Mutating a nanobody against a VRR-NUC protein

The target, a VRR-NUC domain-containing protein from Pseudomonadota: MENIVKLIEQTAVPGTVIPKPKARGDFIVKGWGRRRGERALVYKIPNHNDERKPYEKGITESEWVAAHNRLNEAGDVTREWFRCALTQCNAEGSCNFTTIGGVFELLGAARYAERGTYVKV

The starting nanobody: QVQLQESGGGLVQPGGSLRLSCSASGSIYRIFLMGWYRQALGKQRELVANILSNGNTSYIDSVKGRFTISRDNAKNMVYLQMNSLKPEDTAVYFCNAFVDINPDRFDLEEYWGQGTQVTVSS

Co-folded model of the target and the binder:
């Protein structure tokens, strides 16, 4: 298991509030589940139509590794990169981009710099 | 090269207290996560507590209210204050850290200390 996945698993525990730049309501880690044939970090999204039935999205281990590699190699993660590099993740939900950025902010590895961009700290 | 060094273990009576310390030294740019794990004889190593650089903490249920993790980012130190100790807390306690050793690259590495024995017995 890659070190970035171990770090995320130990820090983004169930109940963790994920930082979001413009969220209404809390995006909250549910735990580890499965998406796209892999283990994935699953989180809950506010459902304004029924608060008892939050939406759920997930980011896979390989998607976390790719985002870590992007941050390491380029110094940022951008929405343009996310749409092109993590197409299945984006297809599940475009909010997965800001979840990646928000978890990296939780870790202290990145910060929200501007719309569509998190930069390495 | 990063080294983690624990201290503060020992023998204590039930209900007593101990404070564990861990220092991280070497080529360190920053530390993302520091934590304490423990391994009792014949059991698997288990998480006790973690602390992020921003001070956010997490604990396993069996130690909540009795143990407090803290860190000093300037000194690269993590501490575990253990109060109301029980025989069930007897274990080797290991310091763990996820470290960025390179300001030019995001090189994430995991390190472990050698452990310090905590024994709680009458």
């Amino acid at each position: 298991m890659e070190n970035i996945v171990k770090l995320i698993e130990q820090t983004a525990v169930p109940g963790t509030v994920i930082p979001k730049p413009k969220a209404r309501g809390d995006f909250i880690v549910k735990g580890w589940g499965r998406r796209r044939g892999e283990r994935a970090l699953v989180y809950k999204i506010p459902n304004h139509n029924d608060e008892r039935k939050p939406y759920e999205k997930g980011i896979t281990e390989s998607e976390w590794v790719a985002a870590h590699n992007r941050l390491n190699e380029a110094g940022d993660v951008t929405r343009e990169w996310f749409r092109c590099a993590l197409t299945q993740c984006n297809a599940e939900g475009s909010c997965n981009f800001t979840t990646i950025g928000g978890v990296f902010e939780l870790l202290g590895a990145a910060r929200y710099a501007e719309r569509g961009t998190y930069v390495k700290v | 090269q990063v080294q983690l060094q624990e201290s503060g273990g020992g023998l204590v009576q039930p209900g007593g207290s101990l404070r564990l310390s861990c220092s991280a030294s070497g080529s360190i740019y920053r530390i993302f996560l520091m934590g304490w794990y423990r391994q009792a004889l014949g059991k698997q190593r288990e998480l006790v507590a973690n602390i992020l650089s921003n001070g956010n903490t997490s604990y396993i249920d069996s130690v909540k209210g009795r143990f407090t993790i803290s860190r000093d980012n300037a000194k690269n130190m993590v501490y575990l204050q253990m109060n109301s100790l029980k025989p069930e807390d007897t274990a080797v306690y290991f310091c763990n850290a996820f470290v960025d050793i390179n300001p030019d690259r995001f090189d994430l590495e995991e390190y472990w200390g050698q452990g310090t024995q905590v024994t709680v017995s009458s």

The site centred on a target helix bearing N3, I4, K6, L7, Q10 and T11. It also took in helical H68 and N72, the stretch from L106 to A109, and K120 on a strand. Numbering runs sequentially along each chain, without an antibody scheme.

All structures, and all verdicts on binding, were computed rather than measured. Each variant was made from, and compared with, the best nanobody so far, called the working design.

1. F98W, in CDR3, was predicted to be tolerated, with no real gain, and was not kept. Phenylalanine lay against target K6, L7 and Q10. The larger tryptophan also reached N3 and hydrogen-bonded to Q10, but these additions did not lift the ranking.

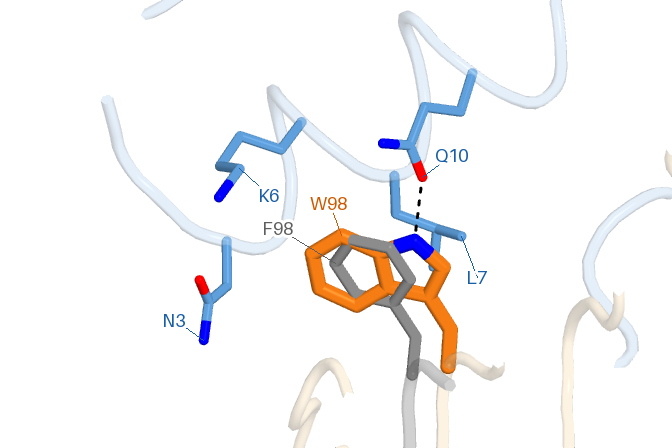
F98W beside target N3, K6, L7 and Q10, with the old side chain gray, the new one orange and target residues blue. Only one of the repeated predictions is pictured each time, with dashes for its possible hydrogen bonds; the discussion ignores those that don't recur across predictions.

2. S53R+L108I ranked better and became the working design. In CDR2, S53 had grazed target L107, while R53 found no lasting partner. In CDR3, I108 kept leucine's backbone hydrogen bond to target N3 and its packing on N3, I4 and L7. A backbone bond to target K120 shifted from binder P103 to D104. These contacts do not clearly explain the gain.

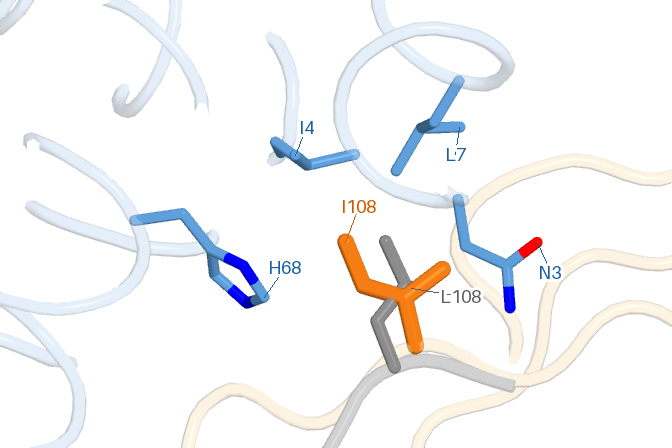
L108I with target N3, I4, L7 and H68.

3. R30F, in CDR1, was predicted to diminish binding and was dropped. Arginine had hydrogen-bonded to the backbone of target G108 and V121, whereas the phenyl ring, lacking donors, only rested on G108. Binder D104 also lost its bond to target K120. The ring may have offered too little in exchange.

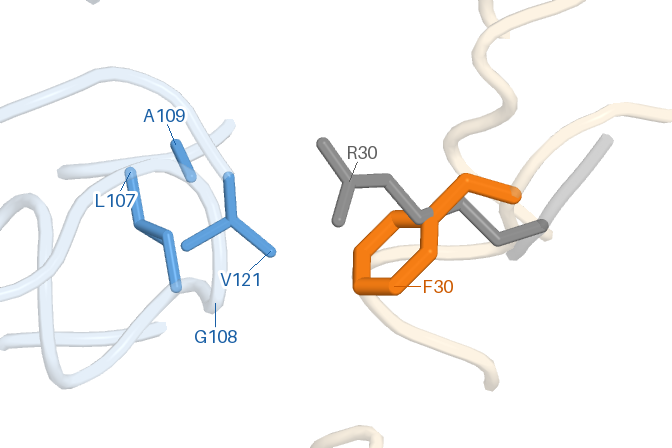
R30F with target L107, G108, A109 and V121.

4. F32E+F98W+D107Y ranked far worse and could not be placed reliably on the target. Binder F32 had touched target L7, and D107 had brushed target N72. Since F98W was tolerated alone, a charged glutamate beside that leucine is a plausible culprit, though it was not tested separately.

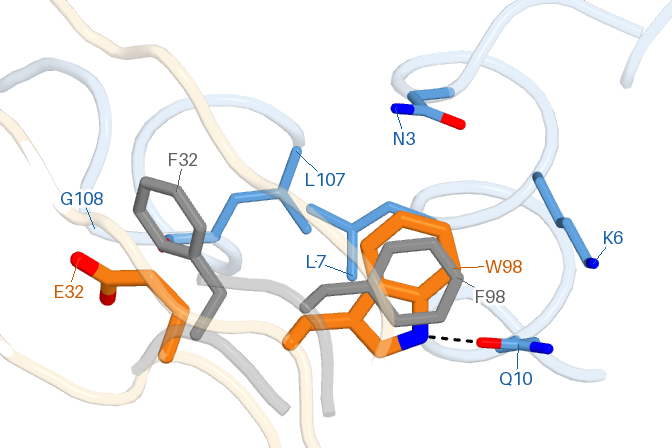
F98W and F32E with target N3, K6, L7, Q10, L107 and G108.

5. For R30K+L52I+I108N, the predicted effect was strongly negative. Binder K30 and I52 preserved their predecessors' contacts. N108 gained hydrogen bonds to target N3 and H68 but stopped packing on I4. A polar amide may suit this greasy patch poorly, although the other mutations could share the blame.

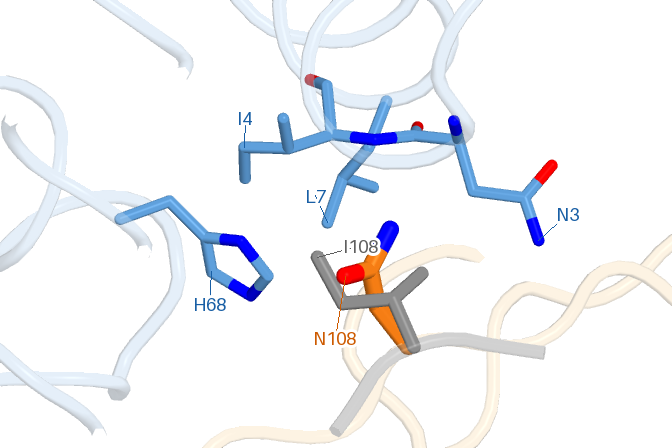
I108N with target N3, I4, L7 and H68.

6. S58N, in CDR2, was predicted to boost binding and was carried forward. Serine had made no consistent contact, while the longer asparagine reached V13 in a target loop. Binder L33 also regained a contact with target T11. The benefit probably came from extending the interface at this edge.

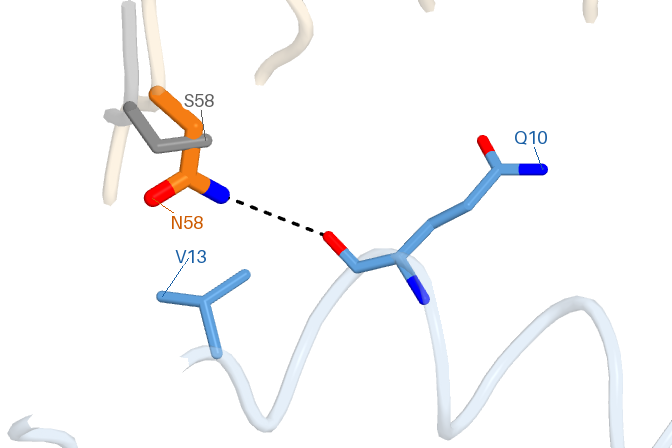
S58N with target Q10 and V13.

7. With N50L, the nanobody was expected to be a weaker binder, so asparagine stayed. This CDR2 residue had hydrogen-bonded to the backbone of target Q10. Leucine could only lean against Q10, suggesting that nonpolar contact was a poor substitute for the bond.

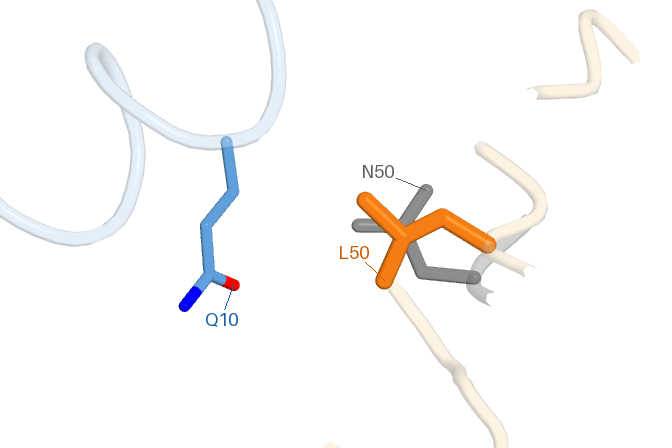
N50L with target Q10.

8. R30P+N58D+F98L was predicted to be highly damaging, and no dependable model of the complex emerged. It removed the arginine that bonded to target G108 and V121, put a charge where N58 had met target V13, and took an aromatic ring away from target K6 and L7. Their effects cannot be separated.

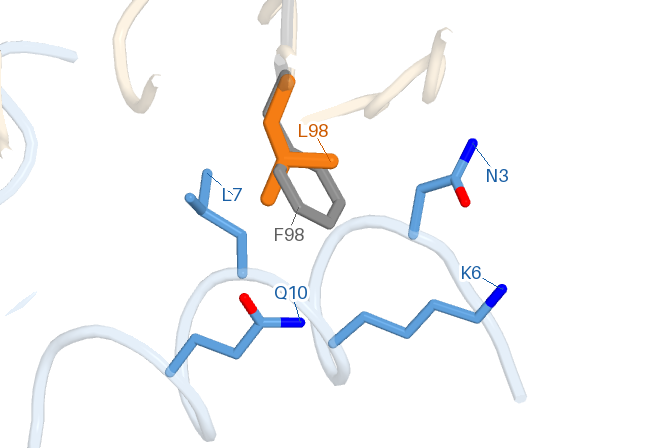
F98L, with the variant overlaid on the earlier design's pose, beside target N3, K6, L7 and Q10.

9. F98S ranked far worse. Phenylalanine had covered target K6 and L7, while little serine only skimmed L7 and Q10. Contacts gained elsewhere did not compensate. This single mutation suggests that position 98 needs a broad side chain to lie across the helix.

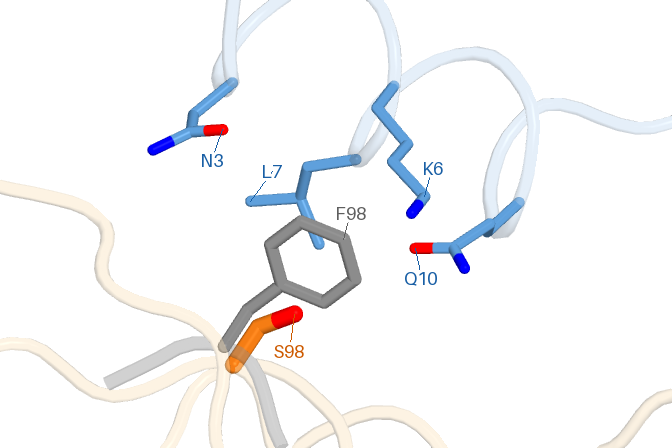
F98S with target N3, K6, L7 and Q10.

10. I108Y was predicted to diminish binding sharply. Tyrosine still touched target N3, I4 and L7, but lost isoleucine's contact with H68. The hydrogen bond from the binder's backbone to N3 gave way to one involving N3's backbone. The long ring may have been too bulky to seat CDR3 in the same way.

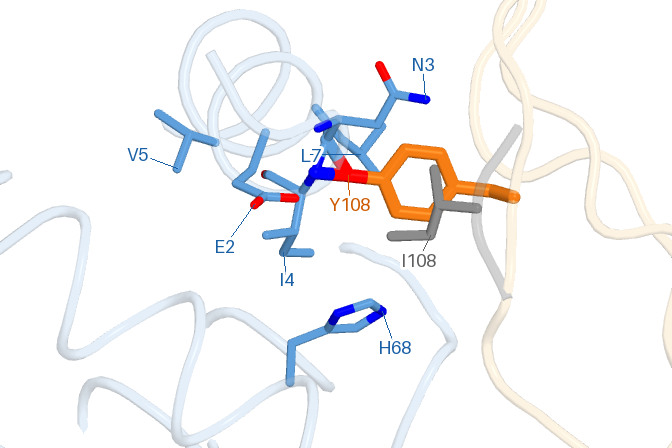
I108Y with target E2, N3, I4, V5, L7 and H68.

11. The predicted effect of N58L+R105D+F106N was strongly negative. Binder L58 still met target V13, while D105 hardly reached target N72, where arginine had packed. In CDR3, F106 had nestled among target I4, H68, L71, F104 and A109, its backbone bonded to H68 and N72. N106 merely touched N72 and bonded to E73. Losing that aromatic anchor is the likeliest cause, though it was not isolated.

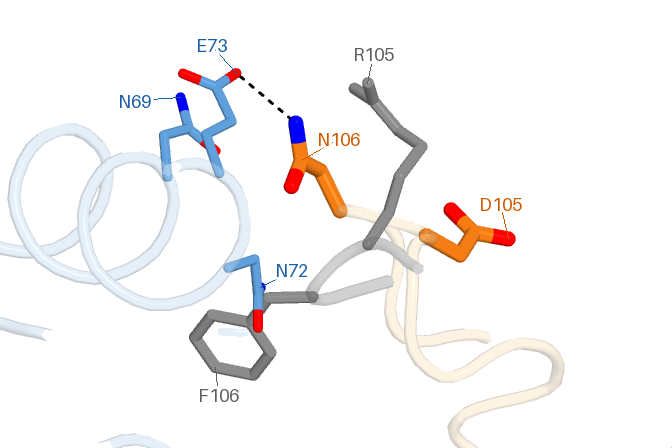
F106N and R105D, with the old binder overlaid on the new pose, beside target N69, N72 and E73.

12. F32V, in CDR1, was predicted to be advantageous and joined the working design. Valine kept the contact with target L7 and exchanged A109 for L107. Binder F106 picked up target L7, while a few other contacts disappeared. A compact hydrophobic residue may fit more comfortably between the two target leucines.

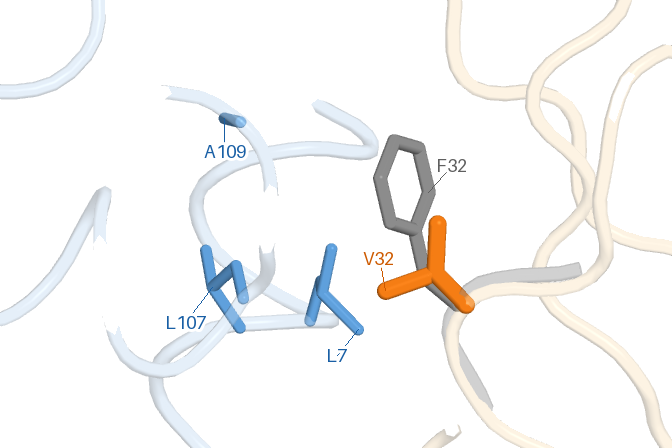
F32V with target L7, L107 and A109.

13. N50D+F106M was expected to give a much weaker binder, and its placement on the target was uncertain. Aspartate cannot donate a hydrogen bond as N50 presumably did to the backbone of target Q10. Methionine lacks the flat ring that F106 had set against target L7 and A109. Either loss could have mattered.

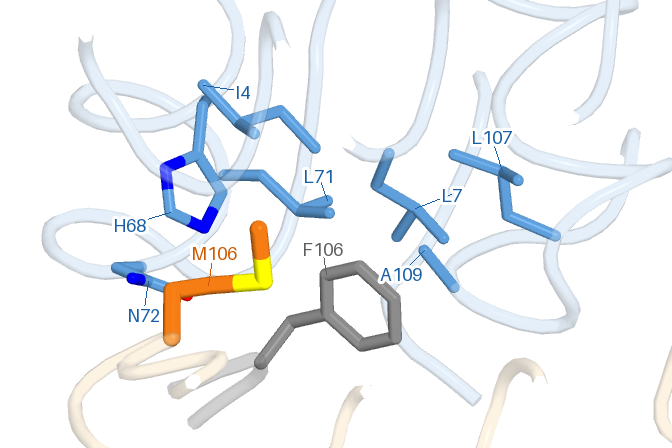
F106M, with the variant overlaid on the earlier design's pose, among target I4, L7, H68, L71, N72, L107 and A109.

14. R30V+F98W+D100N ranked better and became the working design. W98 again added contact with target N3 and a hydrogen bond to Q10, while binder Y37 lost its own bond to Q10. V30 gave up arginine's bonds to the target backbone but also removed a positive charge near target K120. Binder position 100 had no steady contact before or after. Relief of repulsion may have helped, yet R30F had also removed that charge and ranked worse, and F98W alone had been neutral. The credit belongs to the combination in this background.

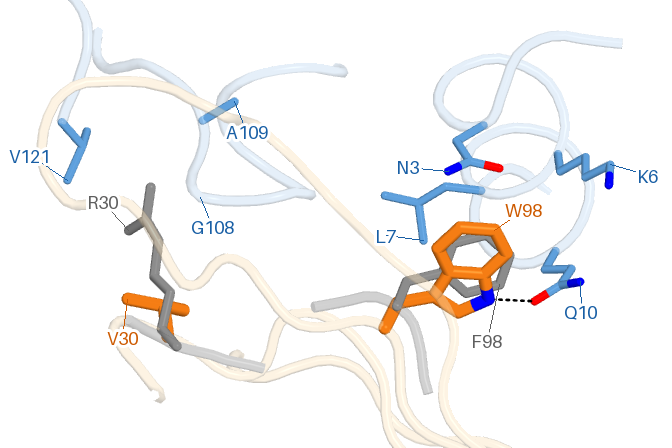
F98W and R30V with target N3, K6, L7, Q10, G108, A109 and V121.

15. L52M, in CDR2, ranked about the same and was not adopted. Leucine touched target T11, and methionine stretched further to L106 and L107 as well. The cost of ordering a more flexible side chain may have offset its reach.

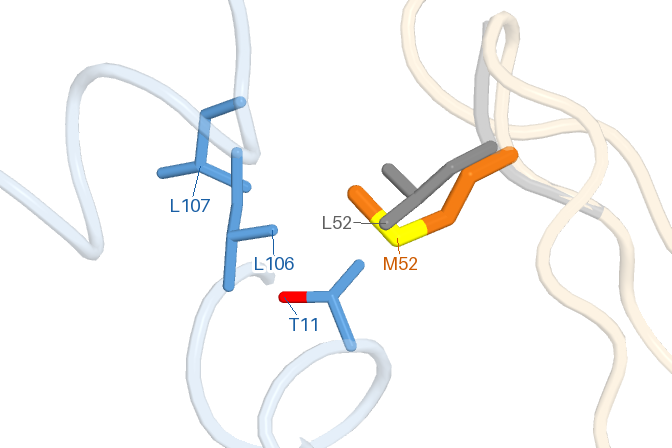
L52M with target T11, L106 and L107.

16. Y29W had a neutral predicted effect, so tyrosine remained. Neither ring at this CDR1 position made sustained contact with the target, which fits the lack of change.

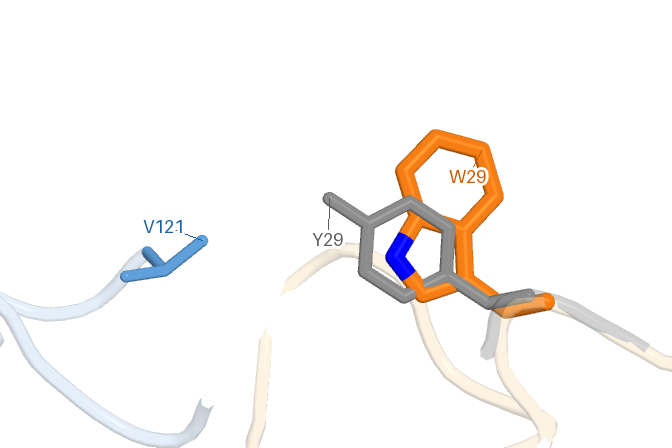
Y29W with target V121.

17. V32K+W98L+P103D was predicted to be severely damaging and yielded no trustworthy pose. Lysine brought a charge to the position that had touched target L7 and L107, and leucine removed tryptophan's broad face and its donor for target Q10. Binder P103 had only grazed target K120, but may have stiffened CDR3. Any of these could have contributed.

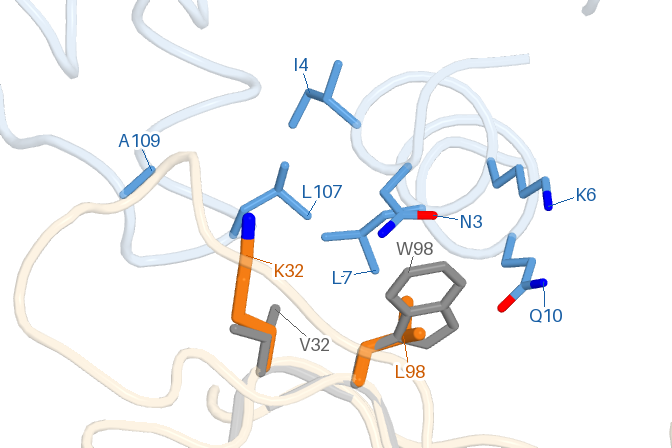
W98L and V32K, with the variant overlaid on the earlier design's pose, beside target N3, I4, K6, L7, Q10, L107 and A109.

The best design overall was variant 14, which carried R30V+F32V+S53R+S58N+F98W+D100N+L108I. It ranked far better than the starting nanobody, and its interface was predicted with confidence.

Its sequence: QVQLQESGGGLVQPGGSLRLSCSASGSIYVIVLMGWYRQALGKQRELVANILRNGNTNYIDSVKGRFTISRDNAKNMVYLQMNSLKPEDTAVYFCNAWVNINPDRFDIEEYWGQGTQVTVSS

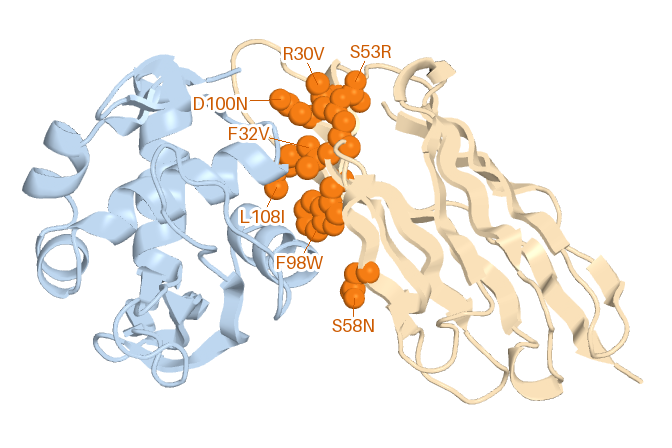
The final complex, with the target pale blue, the binder pale orange and side chains that differ from the start as orange spheres.

Against this target, the predictions favor a hydrophobic surface gathered around target L7, supplied largely by CDR3. Binder position 98 did best with an aromatic ring, either phenylalanine or tryptophan. Position 108 suited a branched aliphatic residue, with its backbone bonded to target N3. F106 appeared to anchor the loop through its ring and its backbone bonds to target H68 and N72, although it was only ever changed alongside other residues. Around this core, the predictions favor a compact valine at binder position 32, asparagine at 50 to bond to the backbone of target Q10, and asparagine at 58 to reach target V13.

They disfavor a tiny side chain at binder position 98, a bulky tyrosine at 108 and a nonpolar leucine at 50. Position 30 could do without arginine in one combination, but phenylalanine there was unfavorable. Combined mutations also caution, less directly, against charge at 32, leucine at 98 and asparagine at 106 or 108. Extra contacts alone did not guarantee a better ranking, so the predictions favor matching each side chain's size and polarity to the patch it faces.